Side-chain swaps in a nanobody against EspG

The target was ESX secretion-associated protein EspG from Aldersonia.

Target sequence: MNWTFTPDQFVYAWEVADADRMPYPLSVRPSARTEDERAEHLRELAPWRAGTVDAELQVALGLLARAPIRLTAFGTDGPARVRILGAASGPTATVVGQSAGEPGELSLWLGKRAELVAQFVTQLPERPTGREQRRAAPFDEVQREPSMLTSPTTATESKHIRRVLRQPKTGVGYLLAELQLESHAPPVERSLSWVDVTDDGRYLVRPGDRVELIPAAREVVITELQKLLAKAA

Starting nanobody, numbered sequentially along the chain: QVQLQESGGGLVQPGGSLRLSCAASGTSYKMKNMGWYRQAPGKERELVASITLEELKNYAESVEGRFTISRDNVKNTLYLQMNSLKPEDTAMYYCRDRQTNSWGQGTQVTVSS

Predicted starting complex, target first:
Amino acid sequence: MNWTFTPDQFVYAWEVADADRMPYPLSVRPSARTEDERAEHLRELAPWRAGTVDAELQVALGLLARAPIRLTAFGTDGPARVRILGAASGPTATVVGQSAGEPGELSLWLGKRAELVAQFVTQLPERPTGREQRRAAPFDEVQREPSMLTSPTTATESKHIRRVLRQPKTGVGYLLAELQLESHAPPVERSLSWVDVTDDGRYLVRPGDRVELIPAAREVVITELQKLLAKAA
Amino acid sequence: QVQLQESGGGLVQPGGSLRLSCAASGTSYKMKNMGWYRQAPGKERELVASITLEELKNYAESVEGRFTISRDNVKNTLYLQMNSLKPEDTAMYYCRDRQTNSWGQGTQVTVSS
């Protein structure tokens, strides 16, 4: 099931979720600048909300507000901002993305948990796959100049990763999974970065003691996001 | 393993500024993906600002334009510069390593006239 919202429509519909804030990473600003304008907009939108907000949309908004499994994409694509939120509880999932604009319109999807990652990835801007091979090197070597104490293989890998990461970029962002494992504790977080290298393509960057650079077609992004959501990781 | 310690909190008037610091212990530890979170009484803990290995910075909408996250890789220290503080910013502020899911103990920020 799919919905499209203007920012004003989304703010008004969001009241149904009974949440104290707009869900990160969305940036939704009502167009009204005065109390009189706000009152007029609410009067105009009341029939729309009454006709549009059904039980299924309420489920989707509730998931965005409170679901224990969450995916976030936040970053840039040229001059545009990338803002995507996926949320799931049990068998049900939703994805919301904002289109380019200030503020951009929102596209909401509701469906099965099994489709979460695929639907989430459809919201990412399309970019060519990066041309460099998958590479990994110790974090310290990626951050510093090569050392003569480093193995030749490791020095070669870190050099390639640094070269790619230092190139101009058309986009940069992060992909975050949040897993609510205990009801009274903060969610466990797992993340990747993406970089879209000018005149090259998309890579995922997995940070850690070893930095991984992963040339990323759409299917690779799906696979890596599925790994972030895996409970036993 | 890693120990994170926040400092720089305190009492400040509305419109004031504070700079929070998060120091990491351990000579081999390096900050990668880090975040500042806050928790007001009766509220859920929320992300305030984050910074990635690639220096991508992100802010909660309520603090964008007022707060700045930064990292000093030499000192292995994370910062949060908080300007134009509002009473709504009153909370316990936490540093987090988002790769290891390690938390600091927190520092209290109170904005009160």
């Amino acid at each position: 099931m799919n919905w499209t919202f203007t920012p004003d429509q989304f703010v008004y519909a969001w009241e149904v979720a009974d949440a104290d804030r707009m869900p990160y990473p969305l940036s939704v600003r009502p167009s009204a600048r005065t109390e009189d304008e706000r009152a007029e907009h609410l009067r105009e939108l009341a029939p729309w909300r009454a006709g549009t907000v059904d039980a299924e949309l309420q489920v989707a908004l509730g998931l965005l507000a409170r679901a224990p499994i969450r995916l976030t994409a936040f970053g840039t694509d040229g001059p545009a901002r990338v803002r995507i939120l996926g949320a799931a509880s049990g068998p049900t999932a939703t994805v919301v993305g904002q289109s380019a604009g200030e503020p951009g319109e929102l596209s909401l999807w509701l469906g099965k948990r099994a489709e979460l990652v695929a639907q989430f990835v459809t919201q990412l801007p399309e970019r060519p796959t990066g041309r460099e091979q998958r590479r990994a090197a110790p974090f310290d070597e990626v951050q510093r100049e090569p050392s003569m104490l480093t193995s030749p293989t490791t020095a070669t890998e870190s050099k390639h990763i640094r070269r790619v990461l230092r190139q101009p970029k058309t986009g940069v962002g992060y992909l975050l999974a949040e897993l609510q494992l205990e009801s009274h504790a903060p969610p466990v977080e797992r993340s990747l970065s993406w970089v879209d290298v000018t005149d090259d393509g998309r890579y995922l960057v997995r940070p850690g003691d070893r930095v991984e650079l992963i040339p990323a077609a759409r299917e690779v992004v799906i696979t890596e996001l599925q790994k972030l959501l895996a409970k036993a990781a | 393993q890693v120990q994170l310690q926040e400092s720089g909190g305190g009492l400040v008037q509305p419109g004031g500024s504070l700079r929070l610091s998060c120091a990491a212990s351990g000579t081999s530890y390096k900050m990668k993906n880090m975040g500042w979170y806050r928790q007001a009484p009766g509220k859920e803990r929320e992300l305030v600002a984050s910074i990635t290995l690639e220096e991508l910075k992100n802010y909660a909408e309520s603090v964008e334009g007022r707060f700045t996250i930064s990292r000093d890789n030499v000192k292995n220290t994370l910062y949060l510069q908080m300007n134009s503080l509002k009473p709504e910013d009153t909370a316990m502020y936490y540093c987090r390593d988002r790769q290891t899911n390690s938390w600091g103990q927190g520092t209290q920020v109170t904005v009160s006239s």

All structures here, and all verdicts on whether a swap helped, hurt or left binding alone, came from computation rather than measurement.

1. Leu53Phe came out ahead in the prediction and was carried into the parent sequence, the best design so far. In the binder's CDR2, leucine had rested against target Phe139 and Val211. Phenylalanine kept both and also reached Leu165, Val205 and Pro207. The ring probably filled this hydrophobic pocket more completely, outweighing losses elsewhere that included the salt bridge from binder Lys32 to target Asp209.

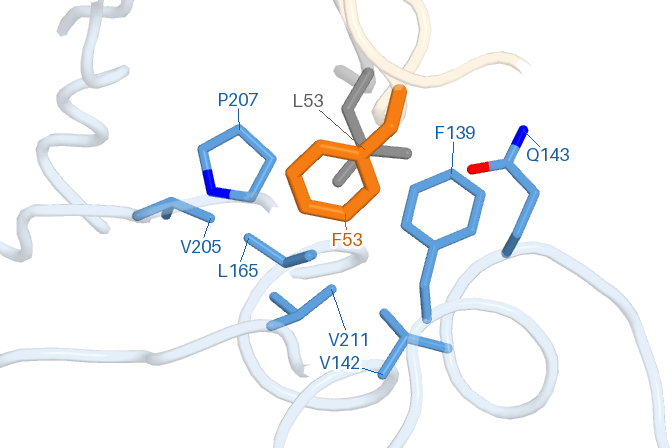
Leu53Phe, with the old side chain in gray, the new one in orange and target residues including Phe139, Leu165, Val205, Pro207 and Val211 in blue. Only one of the repeated predictions is pictured each time, with dashes for its possible hydrogen bonds; the description keeps to bonds found in a majority of the models.

2. With Leu56Val, predicted affinity decreased, so the parent stood. Either side chain at this CDR2 position touched target Val172. The losses appeared farther away, where binder Asn101 let go of target Val188 and the Glu189 backbone, and binder Trp103 left target Pro186. The local contacts did not explain that shift.

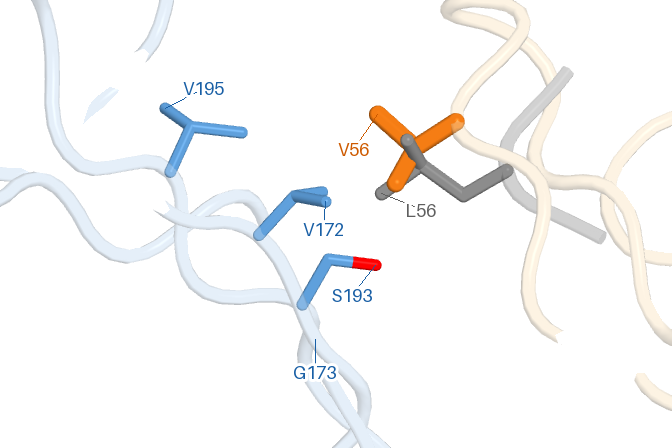
Leu56Val beside target Val172, Gly173, Ser193 and Val195.

3. Lys32Asp was predicted to be severely damaging and was dropped. The CDR1 lysine had lain against target Phe139 and Gly208, but the aspartate variant could not be placed reliably on the target. With target Asp209 nearby, repulsion between the acids was a plausible cause, as was losing the lysine's long aliphatic stem.

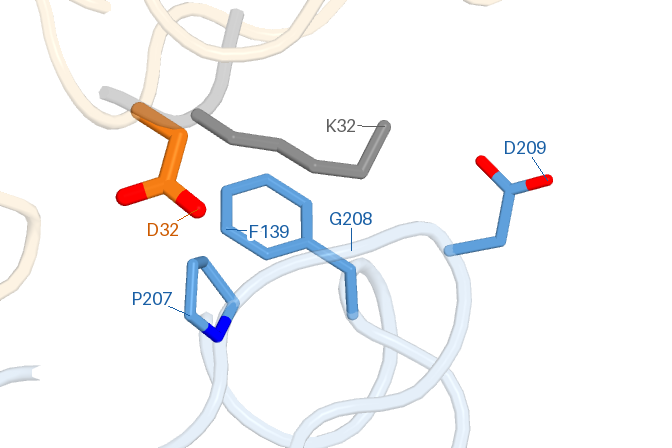
Lys32Asp with target Phe139, Pro207, Gly208 and Asp209.

4. Phe53Ile made the binder less likely to bind, by the model, and phenylalanine stayed. Isoleucine held on to target Phe139 alone, giving up Leu165, Val205, Pro207 and Val211. Binder Gln99 regained its packing on target Pro207, which did not compensate. Since both leucine and isoleucine trailed phenylalanine, the pocket seemed to need size and perhaps a flat ring as well as hydrophobicity.

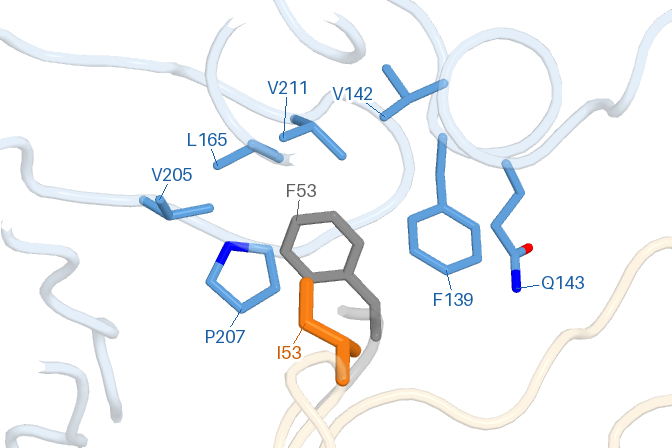
Phe53Ile among target Phe139, Leu165, Val205, Pro207 and Val211.

5. Tyr59Ala was predicted to be tolerated, with little change either way, and the parent was retained. This CDR2 tyrosine had only grazed target Phe74, and alanine made no lasting contact. The ring apparently contributed little to the interface.

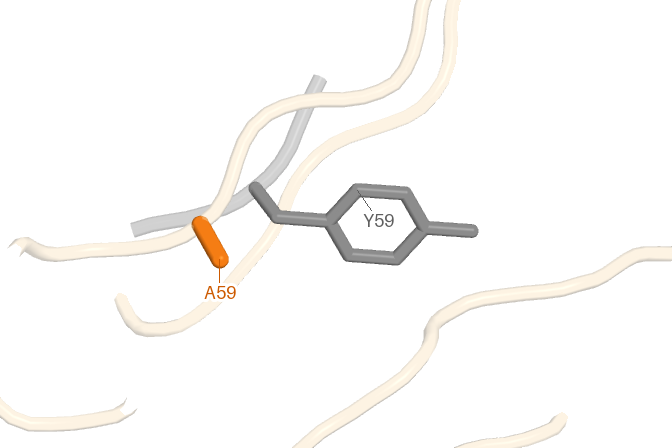
Tyr59Ala, with no target residue near enough to be drawn.

6. Predicted affinity increased with Arg96Lys, which joined the parent sequence. The CDR3 arginine had packed against target Glu189, formed a salt bridge with it and hydrogen-bonded to the Pro187 backbone. Lysine kept just the salt bridge, while binder Gln99 settled onto target Pro207. The slimmer cation may have let the loop sit better, though its own reduced contacts did not account for the gain.

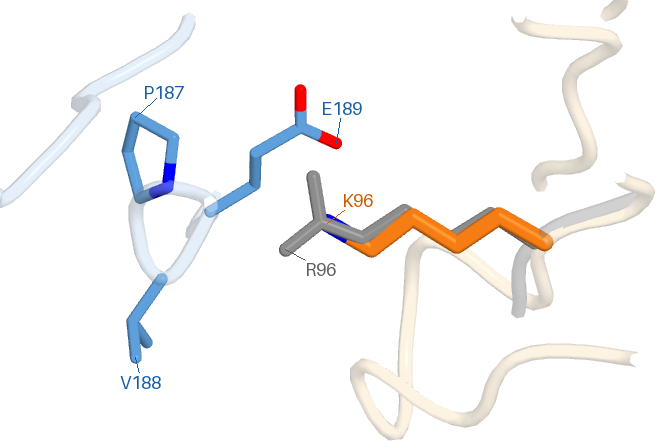
Arg96Lys next to target Pro187, Val188 and Glu189.

7. Glu54Gln + Lys96Glu came out far behind in the prediction and was discarded. In CDR2, glutamine preserved the hydrogen bond that glutamate had made to target Ser193. At binder position 96, however, the salt bridge to target Glu189 gave way to two negative charges close together. Binder Phe53 also lost target Leu165, while a salt bridge appeared between binder Lys43 and target Asp20. Charge reversal was the likelier culprit, but neither swap was tested alone.

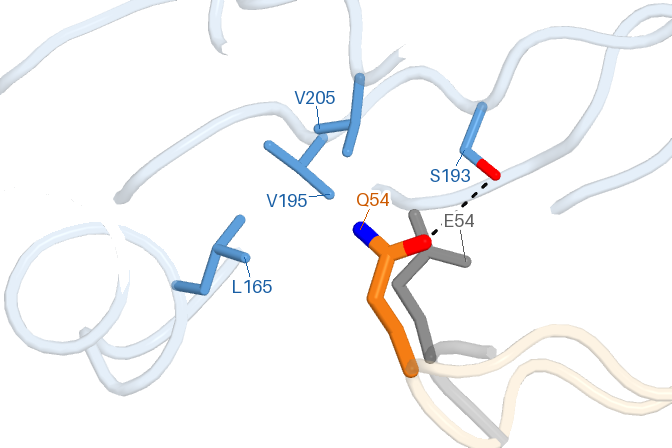
The Glu54Gln swap with target Leu165, Ser193, Val195 and Val205.

8. Gln99Arg lowered predicted affinity and was not kept. The CDR3 glutamine had packed on target Pro207 and hydrogen-bonded to its backbone. Arginine merely brushed Pro207, Gly208 and Asp209, forming no salt bridge despite the neighboring acid. This target loop seemed to reward close contact more than added charge.

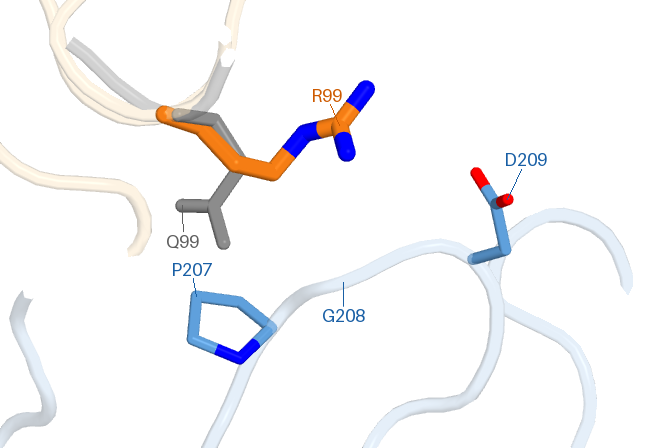
Gln99Arg by target Pro207, Gly208 and Asp209.

9. By the model, Lys96Tyr + Asn101Tyr was much less likely to bind, leaving the parent unchanged. Lys96 had paired with target Glu189, and Asn101, also in CDR3, had packed against Val188 and Glu189 and hydrogen-bonded to the latter's backbone. With both tyrosines, no trustworthy binding arrangement emerged. Lost charge pairing or crowding along this target strand could have been responsible, and the blame could not be divided between the swaps.

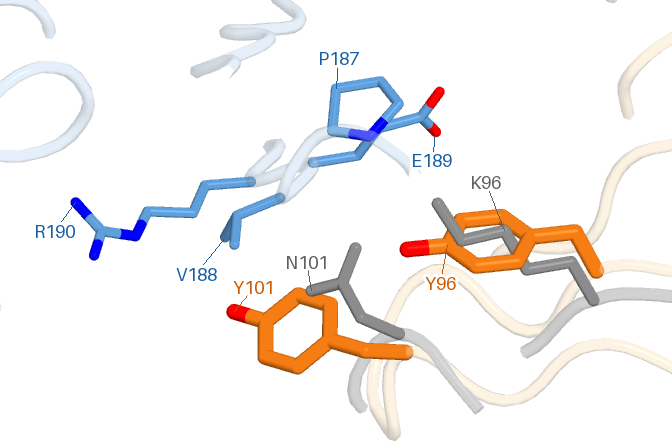
Lys96Tyr + Asn101Tyr alongside target Pro187, Val188, Glu189 and Arg190.

10. Lys32Tyr fell behind the parent in the prediction, so lysine remained. Tyrosine still touched target Phe139 and traded Gly208 for Pro207. Taken with the aspartate result, this suggested that a flexible, positive side chain suited the surroundings of target Asp209, even though the parent showed no salt bridge there at this stage.

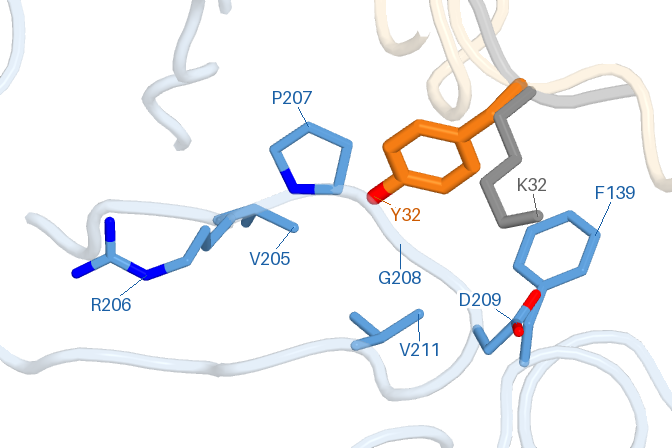
Lys32Tyr near target Phe139, Pro207, Gly208 and Asp209.

11. Asn33Phe + Gln99Tyr was predicted to be advantageous, and both swaps entered the parent sequence. In CDR1, asparagine had hardly reached target Ser191 and Pro207, whereas phenylalanine packed against Tyr174 and Ser191. Tyr99 kept glutamine's packing on target Pro207, extended it to Gly208 and moved the hydrogen bond to the Gly208 backbone. Binder Lys32 also gained contacts with that loop, and binder Glu54 with target Val172. The rings probably covered the surface better than the amides had, although the credit belonged to the pair.

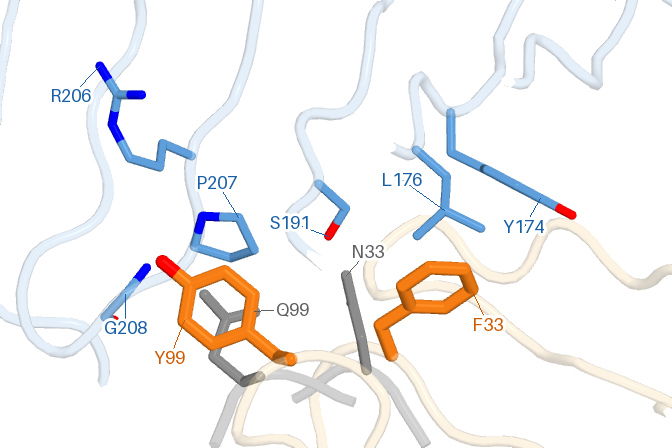
Asn33Phe + Gln99Tyr with target Tyr174, Ser191, Pro207 and Gly208.

12. Lys30Thr + Leu56Phe left predicted affinity about the same, and neither swap was adopted. Threonine in CDR1 touched target Phe139 as lysine had. Leu56 by now lay against target Phe74, Val172, Gly173 and Tyr174, and phenylalanine added Gly75. Gains elsewhere, such as binder Phe53 reaching target Val142, may have been offset by losses, including binder Lys32's hydrogen bond to the target Gly208 backbone and its since-restored salt bridge with Asp209.

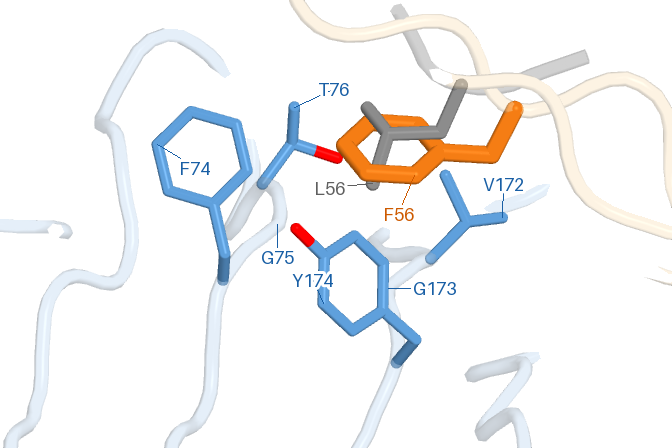
The Leu56Phe swap over target Phe74, Gly75, Val172, Gly173 and Tyr174.

13. Asn58Tyr was more likely to bind, by the model, and became part of the parent. The CDR2 asparagine had packed on target Tyr24 and Phe74 and hydrogen-bonded to Tyr24. Tyrosine kept those partners without the hydrogen bond, suggesting that a broad ring against these aromatics was worth more than the polar link. Elsewhere, binder Phe53 exchanged target Val205 for Gln143, and binder Glu54 slipped off target Val172.

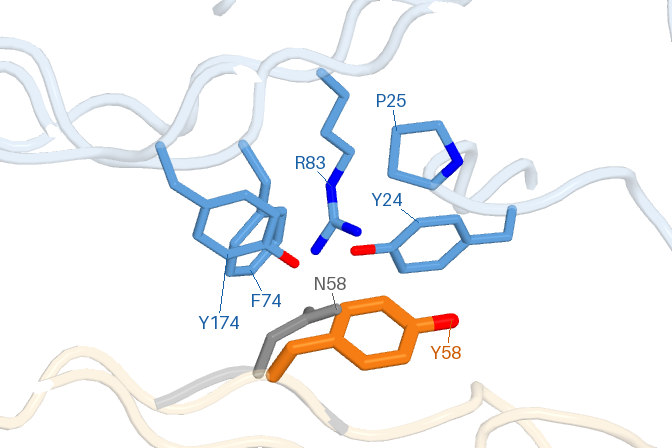
Asn58Tyr with target Tyr24, Pro25, Phe74, Arg83 and Tyr174.

14. Glu54Leu + Leu56Val raised predicted affinity, and both were carried forward. Glutamate had been making only marginal contact with target Ser193 and Val195, while leucine packed on Val172. Val56 retained target Phe74, Val172, Gly173 and Tyr174 but lost Gly75. Binder Phe53 returned from target Gln143 to Val205, and binder Tyr37 lost its hydrogen bond to target Glu189. Replacing an underused acid with a hydrophobic group plausibly helped. Still, Leu56Val alone had been unfavorable in an earlier parent, so its effect may have depended on its neighbors, and neither swap was isolated here.

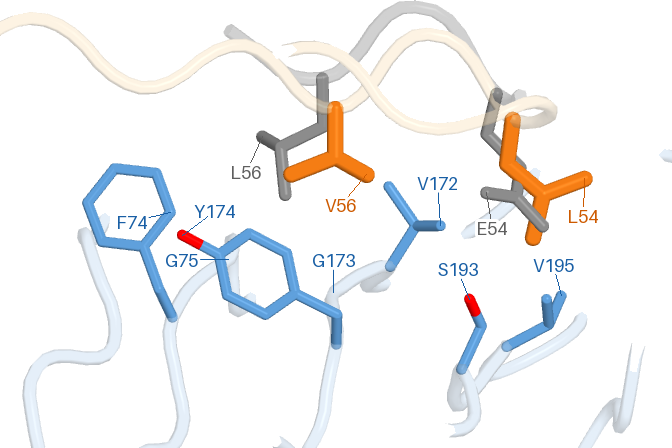
Glu54Leu + Leu56Val with target Phe74, Val172, Gly173, Tyr174 and Ser193.

15. Tyr58Arg was predicted to be damaging, and tyrosine was kept. Arginine still lay against target Tyr24 and Phe74, but surrounding packing loosened: binder framework residues Glu46 and Leu47 lost it with target Arg21 and Tyr24, respectively, and binder Val56 left target Phe74. Tyrosine had now beaten both asparagine and arginine, consistent with an aromatic preference. Target Arg83 nearby may also have disfavored another positive charge.

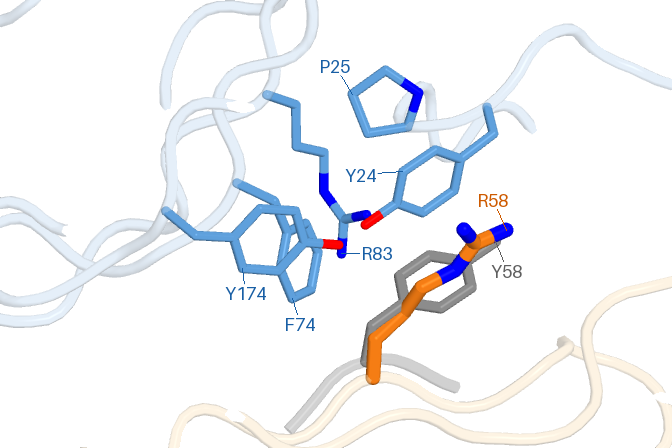
Tyr58Arg near target Tyr24, Phe74, Arg83 and Tyr174.

The best design overall was variant 14, carrying Asn33Phe + Leu53Phe + Glu54Leu + Leu56Val + Asn58Tyr + Arg96Lys + Gln99Tyr. It came out far ahead of the start in the prediction, and its interface was modelled with confidence.

Final sequence: QVQLQESGGGLVQPGGSLRLSCAASGTSYKMKFMGWYRQAPGKERELVASITFLEVKYYAESVEGRFTISRDNVKNTLYLQMNSLKPEDTAMYYCKDRYTNSWGQGTQVTVSS

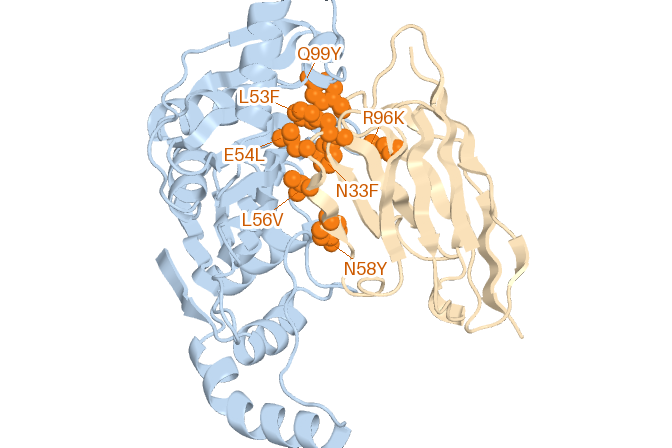
The final complex, with the target in pale blue, the binder in pale orange and side chains that differ from the start as orange spheres.

For this target, the predictions favored aromatic and hydrophobic packing flanked by well-placed positive charges. The clearest preferences were for binder Phe53 against target Phe139, Val205 and Pro207, and binder Tyr58 against target Tyr24 and Phe74. Support came only in pairs for binder Phe33 with Tyr99, covering target Tyr174 and the Pro207 loop, and for binder Leu54 with Val56, around target Val172.

Lysine was favored at binder position 32, facing target Asp209, and at 96, facing target Glu189, which binder Arg98 and Asn101 also engaged. The predictions argued against acids or tyrosine at 32, smaller aliphatic residues at 53, and arginine at 58 or 99. Removing the positive charge at 96 also looked risky, though it was only tried alongside other swaps.